# Shaping a minibinder against a MarR family regulator

An arginine reaches out from a helix of our target, offering a positive charge, hydrogen-bond donors and a long stem to lean on. The target is a MarR family winged helix-turn-helix transcriptional regulator, and our binder is a helical protein of 63 residues. The structures here are all models, so every effect on binding is a prediction.

Here is the target: MPSPQLNNDIGYQLQLATLTSNHEARQELVDLQLTPARVTALVHIREQPGCDQTELGQRLLVNRAAGMKIANALAEAGLIERSEGRDRRSRGLTLTPHGKQVLTDATHRLARASDRTCQGLTAEEREQLLHLLQKLNASRPSEMAQSPETEDVSTPLPSLP

And here is the starting binder: MSETIRKFLKEVDEILSQDLSLLELFNAAFSAYQGYFADNQDTEDGDALTDIMLAVARELESR

In silico complex, binder last:
Amino acid sequence: MPSPQLNNDIGYQLQLATLTSNHEARQELVDLQLTPARVTALVHIREQPGCDQTELGQRLLVNRAAGMKIANALAEAGLIERSEGRDRRSRGLTLTPHGKQVLTDATHRLARASDRTCQGLTAEEREQLLHLLQKLNASRPSEMAQSPETEDVSTPLPSLP
Amino acid sequence: MSETIRKFLKEVDEILSQDLSLLELFNAAFSAYQGYFADNQDTEDGDALTDIMLAVARELESR
């Protein structure tokens, strides 16, 4: 019998599910020479063409060096390209045609990874789990959610005692 | 084996030797894991870190 102290803790269950999900995703992506972080980067670049490496690193929740390393790896693989200059019109990262194809393939592979992560659930249970996770995430305090840059954040914030 | 993995394994061994509850042991190990994973998620080390953390969970569940 699993330990009740662990088994009955929702925080433990969420963390274990995250570890399991990450493992399944990584296994599906190895043949594309991708990681979940690289797929997230490709998704972000598709959604915000022209973003720079700093924006990418923030989306990935990695430091600046790790963000640059990921962008370099994607460019070396021919999946993204960099615009020249610092002009807002032409600067940043965009997907190449090959990058778009690879991202489509990765999306299908990640769907298989999700199927394996959820393999102990019925289709109805999987749908309910997704709904409950969405409801849980929608109630997050706004300070924890990643938000676009705000230029005029008032100081002072509510003071601590 | 990379230096990152050696450091994580050593830290895990130290954590799991403590006289703490199973949940406290897991939470400490997971916190360490998150710190290492943030800088290594795009490398083979990210895979190894995740596998080690899954093994930690299995060990704690078996106690």

That arginine is the target's Arg26. The binder lays its second and third helices along the target's stretch from Gln5 to Arg26, while the loop between them reaches toward Arg38. At each step we compare a variant with the parent, the best design so far.

## Leu22 to Asn

We begin with the binder's Leu22 to Asn, and the ranking holds level. In the second helix, leucine rests against the target's Leu6 and makes a backbone hydrogen bond to Gln5. Asparagine merely grazes Leu6, while the binder's Ala57 picks up the target's Tyr12. The leucine contacts seem dispensable, but we keep the parent.

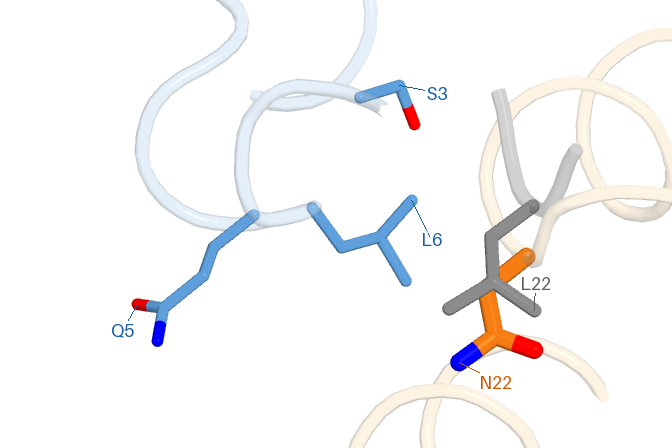
Leu22 to Asn beside Ser3, Gln5 and Leu6, with the old side chain gray, the new one orange and target residues blue. Each close-up shows one of several predicted models, with close polar atoms joined by dashes; the description keeps to bonds found in a majority of the models.

## Met53 to Asp

Changing Met53 to Asp is predicted to weaken binding sharply. From the third helix, methionine lies against the target's Leu19; with aspartate, the model cannot place the binder reliably. A charge probably pays dearly for giving up water beside a leucine.

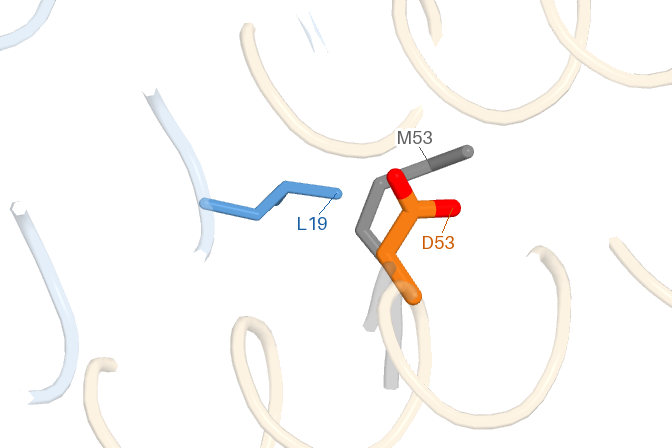
Met53 to Asp near the target's Leu19.

## Asp39 to Leu

With Asp39 to Leu, the modelled interaction is essentially unchanged. Aspartate, at the end of the second helix, hydrogen-bonds to the target's Asn63, whereas leucine finds no lasting partner. That bond appears to be worth little.

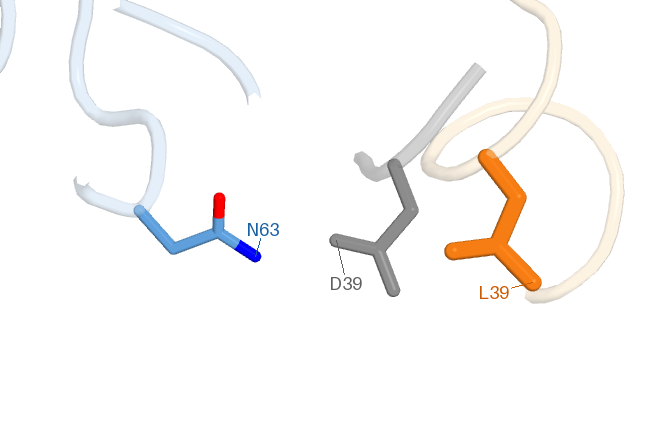
Asp39 to Leu near the target's Asn63.

## Leu22 to Tyr, Asp39 to Leu, Gln41 to Trp and Asp47 to Glu

Together, Leu22 to Tyr, Asp39 to Leu, Gln41 to Trp and Asp47 to Glu rank far lower. In the parent, the loop residue Gln41 touches the target's Ala37 and Val62 and makes a backbone hydrogen bond to Arg26, while Asp47 forms a salt bridge with that arginine. The variant has no trustworthy bound arrangement. Leu39 was harmless alone, but we cannot single out a cause.

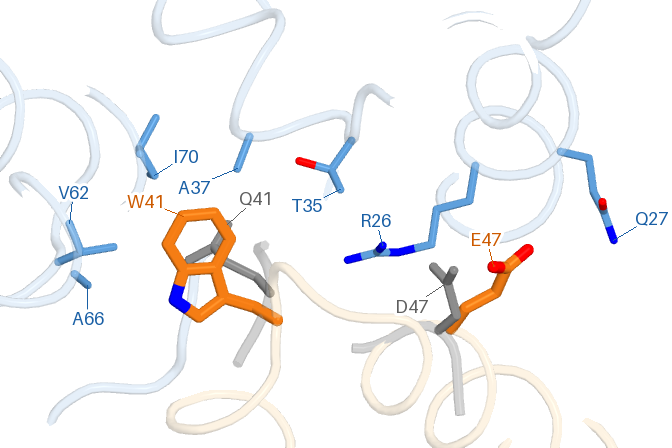
Gln41 to Trp and Asp47 to Glu, with target residues including Arg26, Ala37 and Val62.

## Ser21 to Thr, Leu22 to Lys, Leu23 to Tyr and Met53 to His

Next come Ser21 to Thr, Leu22 to Lys, Leu23 to Tyr and Met53 to His, a set computed to be strongly unfavorable. Originally, Ser21 brushes the target's Gln5, and Leu23 nestles against Gln5, Leu6 and Asp9. Now the binder's placement is too uncertain to read. Losing Met53 again is suspicious, though any of these mutations could contribute.

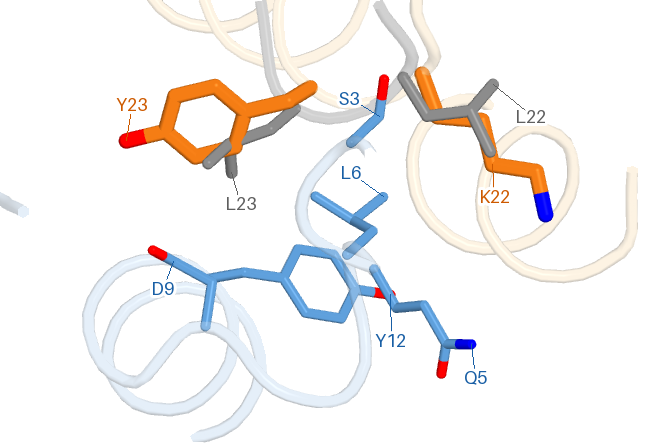
Leu23 to Tyr and Leu22 to Lys, with target residues including Gln5, Leu6 and Asp9.

## Phe26 to Asp

The modelled interaction gets weaker when we take the binder's Phe26 to Asp. The ring, on the second helix, covers the target's Tyr12 and Gln15. Aspartate keeps only Tyr12, and the binder's Leu23 slips off Leu6. A negative charge may be poorly accommodated here.

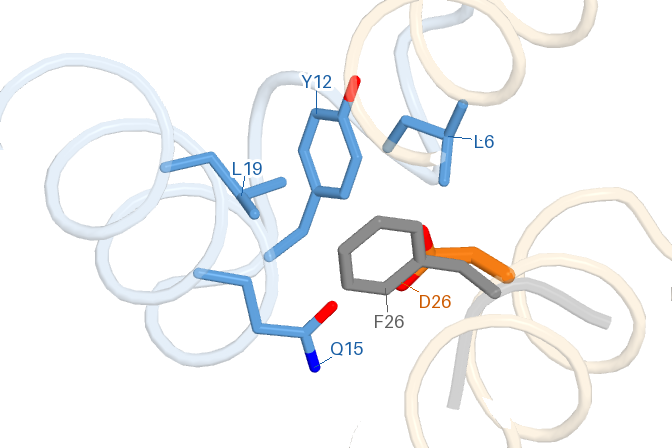
Phe26 to Asp among the target's Leu6, Tyr12, Gln15 and Leu19.

## Leu22 to Pro

Leu22 to Pro ranks alongside the parent. Proline touches the target's Ser3 and Leu6 but loses the backbone bond to Gln5, as we might expect of a residue without an amide hydrogen. Ala57 again meets Tyr12. Helices often accept proline near their start, which may explain the tolerance.

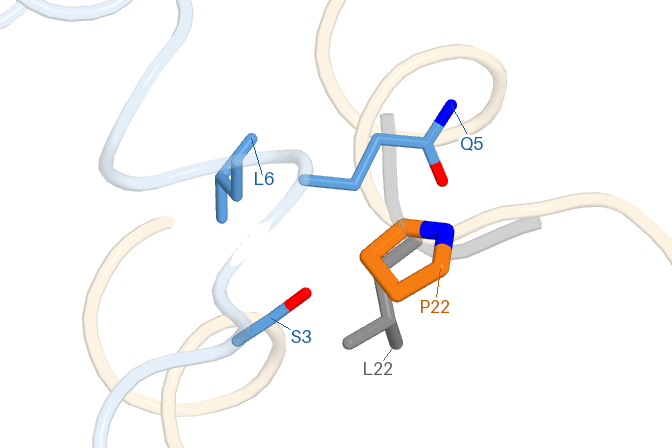
Leu22 to Pro beside the target's Ser3, Gln5 and Leu6.

## Ala38 to Glu

For Ala38 to Glu, predicted binding stays about the same. Alanine, late in the second helix, only skims the target's Val62, and glutamate makes no persistent contact. We are still working from the starting design.

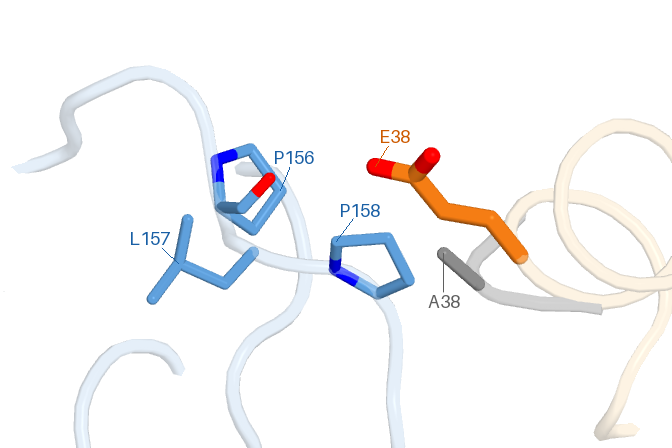
Ala38 to Glu with the target's Pro156, Leu157 and Pro158.

## Asp47 to Ser

Asp47 to Ser ranks higher and becomes our new parent. At this third-helix position, packing and a salt bridge with the target's Arg26 give way to a hydrogen bond with the same residue. Exposed salt bridges often gain little over hydration, so a small neutral partner may suffice. The binder's Ala38 also meets Val153, and Gln41 bonds to and rests on Thr155. Both partners lie in the target's probably flexible tail, so I would read those gains cautiously.

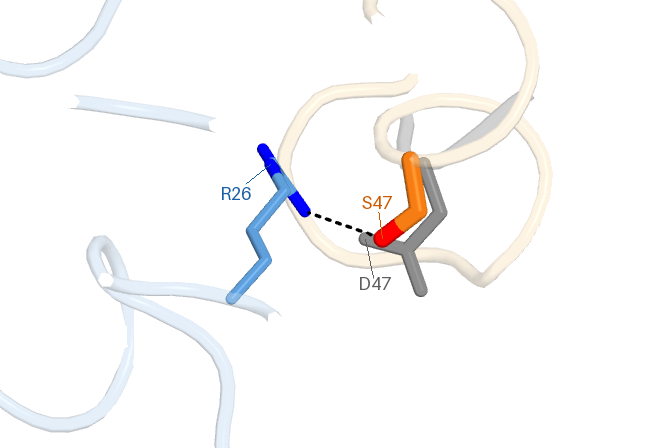
Asp47 to Ser beside the target's Arg26.

## Ser47 to Tyr

Taking Ser47 to Tyr is computed to be unfavorable. Tyrosine trades serine's hydrogen bond with the target's Arg26 for one with Gln27, and spreads over His23, Arg26 and Gln27. The packing against the tail disappears. Touching more of the target is evidently not enough, and the ring may be too bulky here. Serine stays.

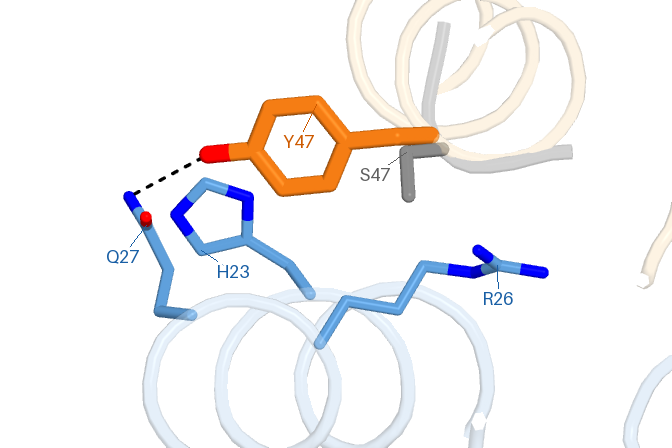
Ser47 to Tyr with the target's His23, Arg26 and Gln27.

## Thr50 to Ile

One helical turn along, Thr50 to Ile is predicted to strengthen binding. Threonine touches only the target's Leu19, while isoleucine also reaches Asn22, His23 and Arg26. It keeps the branched shape but replaces a hydroxyl with hydrocarbon, plausibly filling this patch better. Although Ala38 loses the tail's Val153, we carry Ile50 forward with Ser47.

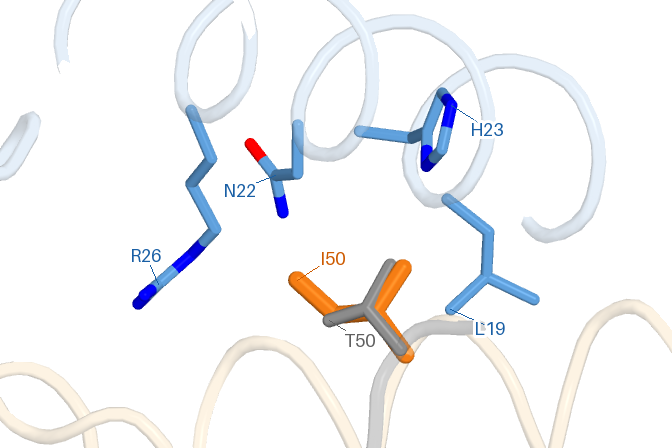
Thr50 to Ile against the target's Leu19, Asn22, His23 and Arg26.

## Leu20 to Ala

Trimming Leu20 to Ala leaves the ranking much as it was. Neither side chain, in the loop before the second helix, keeps in touch with the target, so the parent stands.

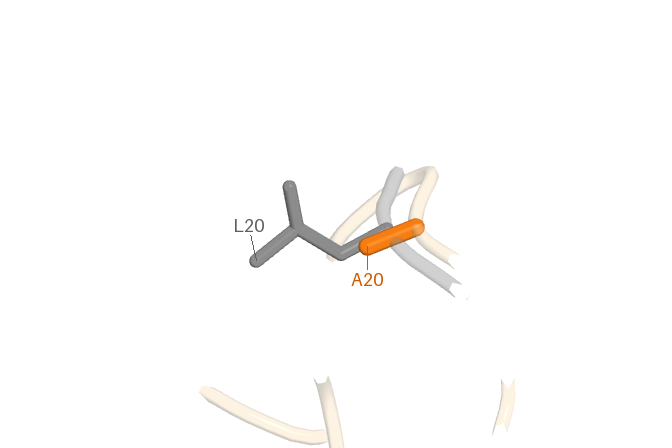
Leu20 to Ala, with no target residue near enough to draw.

## Phe26 to Asn

Phe26 to Asn is computed to be roughly neutral. Where the ring lay on the target's Tyr12 and Gln15, asparagine touches Leu6 and Tyr12 and hydrogen-bonds to Gln15. Compare the similarly sized aspartate: its penalty may owe more to charge than to the missing ring, although the parent has since changed. We retain phenylalanine.

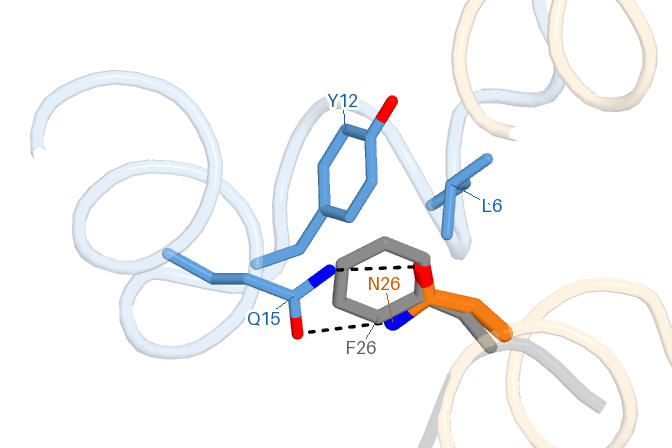
Phe26 to Asn with the target's Leu6, Tyr12 and Gln15.

## Asp42 to Ser

When we change Asp42 to Ser, the modelled interaction gets much weaker. From the binder's loop, aspartate forms a salt bridge with the target's Arg38, hydrogen-bonds to Thr35, and sits against Arg38 and Ile70. Serine keeps only Ile70, and Ala57 loses Tyr12. Unlike the earlier aspartate-to-serine swap, this one leaves the arginine without its partner, a likely reason for the drop.

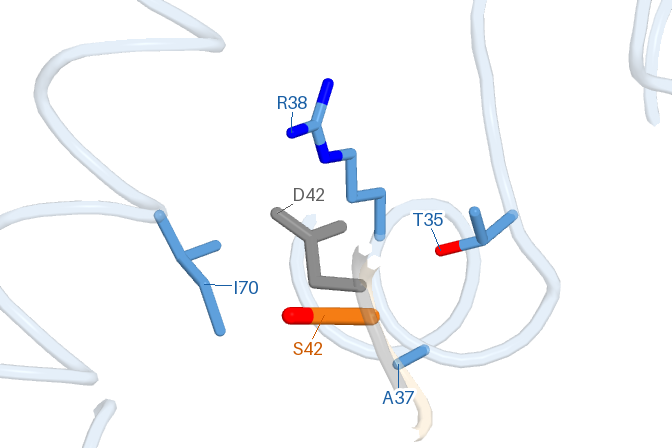
Asp42 to Ser among the target's Thr35, Ala37, Arg38 and Ile70.

## Asp42 to Asn

Asp42 to Asn ranks lower. Asparagine still fits against the target's Arg38 and Ile70, and hydrogen-bonds to Arg38 through both backbone and side chain. The binder's Thr43 even adds a backbone bond to Arg26. Yet the salt bridge and the Thr35 bond are gone. With shape nearly preserved, this points to the charge.

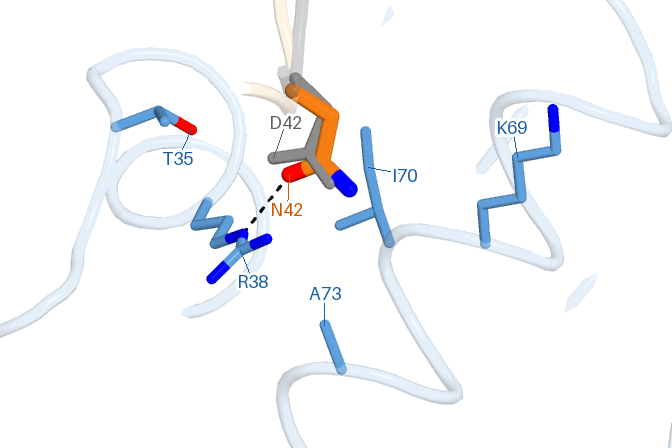
Asp42 to Asn, with target residues including Thr35, Arg38 and Ile70.

## Asp42 to Tyr

Asp42 to Tyr is predicted to weaken binding. The ring lies across the target's Ala37, Leu60, Val62 and Ile70, with a backbone bond to Arg38. Thr43 gains its bond to Arg26, while Phe37 leaves that arginine. The added hydrophobic contact apparently cannot replace the salt bridge and the Thr35 bond, so aspartate remains.

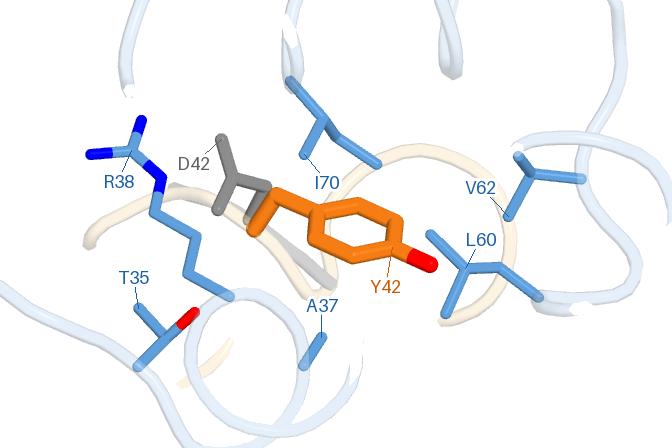
Asp42 to Tyr with the target's Thr35, Ala37, Arg38, Leu60, Val62 and Ile70.

## Ala38 to Lys

Ala38 to Lys ranks neither higher nor lower. Alanine has no stable contact in this parent, and lysine just brushes the target's Leu61 and Val62. Either charge seems acceptable at this fringe position, and we leave it as alanine.

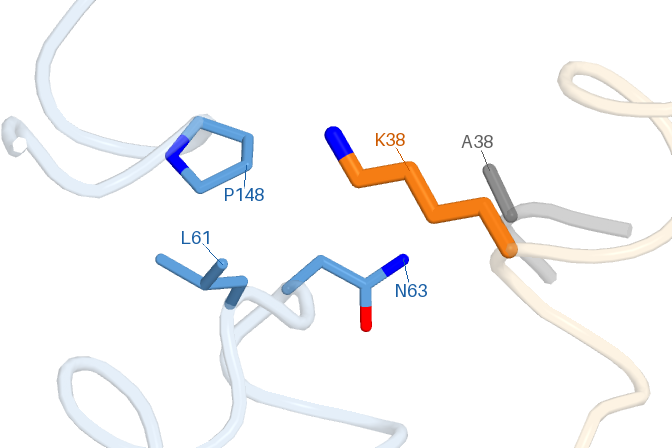
Ala38 to Lys near the target's Leu61, Asn63 and Pro148.

## Phe30 to Tyr, Phe37 to Tyr, Asp51 to Glu and Ala55 to Ser

The combination of Phe30 to Tyr, Phe37 to Tyr, Asp51 to Glu and Ala55 to Ser is computed to be favorable, and we adopt it whole. On the second helix, Tyr30 preserves packing with the target's Gln15 and Leu19, while position 37 switches from leaning on Arg26 to hydrogen-bonding with it. On the third, Glu51 rests against His23 where aspartate made a hydrogen bond, and position 55 stays clear of the target.

Meanwhile, Thr43 gains a backbone bond to Arg26, and Ile50 lets go of it. Better hydrogen bonding around that arginine is an appealing explanation, but no single mutation can claim the gain.

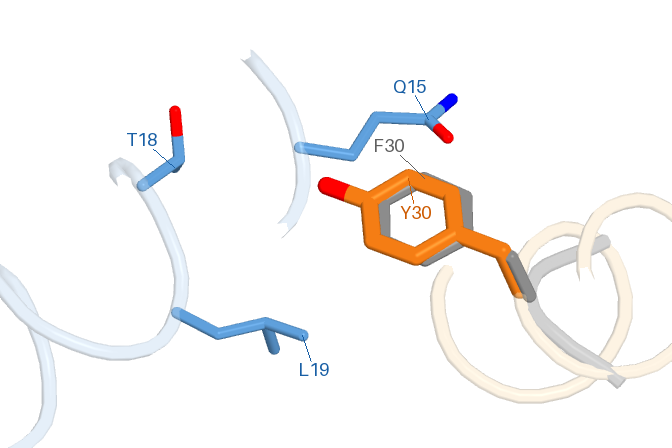
Phe30 to Tyr beside the target's Gln15, Thr18 and Leu19.

## Ile50 to Phe

With Ile50 to Phe, the design ranks far lower. Phenylalanine keeps the target's Leu19 and His23 but exchanges Asn22 for Thr20, and the whole binder shifts. Tyr37 gains packing against Arg26, but Leu22 loses its backbone bond to Gln5, Gln41 its backbone bond to Arg26, and Asp42 its bond to Thr35. The ring probably outgrows the space, disturbing both ends of the interface. We keep isoleucine.

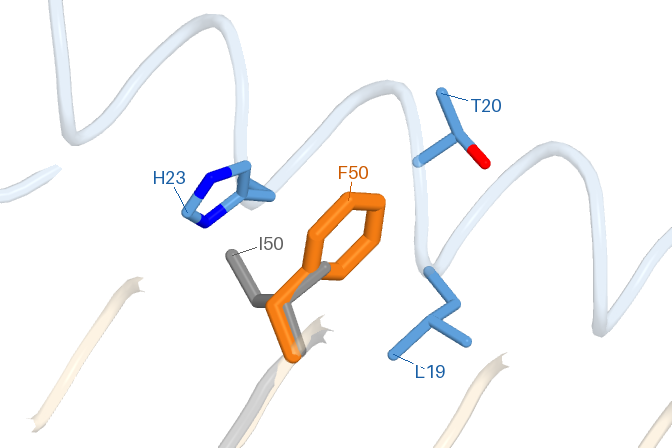
Ile50 to Phe with the target's Leu19, Thr20 and His23, the old binder overlaid on the new pose.

## What this target asks of a binder

Our best design carries Phe30 to Tyr, Phe37 to Tyr, Asp47 to Ser, Thr50 to Ile, Asp51 to Glu and Ala55 to Ser. It ranks far higher than the start, and its interface is modelled with confidence.

Here is its sequence: MSETIRKFLKEVDEILSQDLSLLELFNAAYSAYQGYYADNQDTEDGSALIEIMLSVARELESR

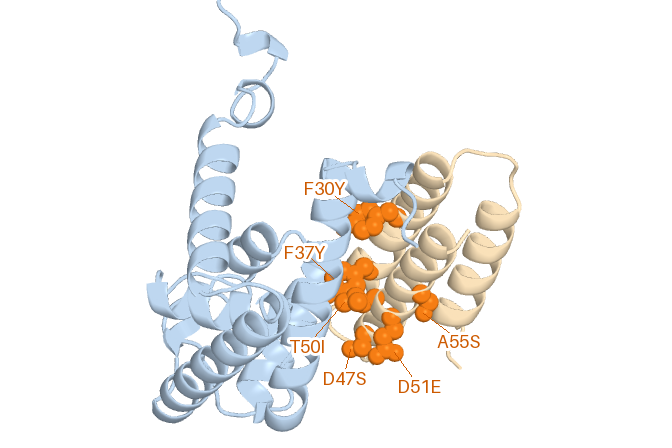
The final complex, with the target pale blue, the binder pale orange and side chains that differ from the start as orange spheres.

The predictions favor a largely hydrophobic face around the target's Leu19, supplied here by Tyr30, Tyr33, Ile50, Met53 and Leu54. Position 50 does best with a medium-sized branched side chain, and fares badly with phenylalanine. At 53, they favor keeping methionine and avoiding aspartate.

The target's arginines call for different partners. At Arg38, the models prefer the negative charge of the binder's Asp42, which also bonds to Thr35; none of the neutral replacements matches it. At Arg26, they favor neutral hydrogen bonds, from a small Ser47 along with Tyr37 and the loop backbone, and disfavor a bulky tyrosine at 47.

Toward the target's Tyr12 and Gln15, binder position 26 accepts phenylalanine or a neutral amide, while aspartate is predicted to cost binding. Leu23, Ala57 and Glu61 also contact this end of the site, though none is tested alone. Positions 20, 22, 38 and 39 tolerate the single mutations tried, without gain. Above all, the predictions favor side chains matched in size and charge to their partners over large rings that simply touch more of the target.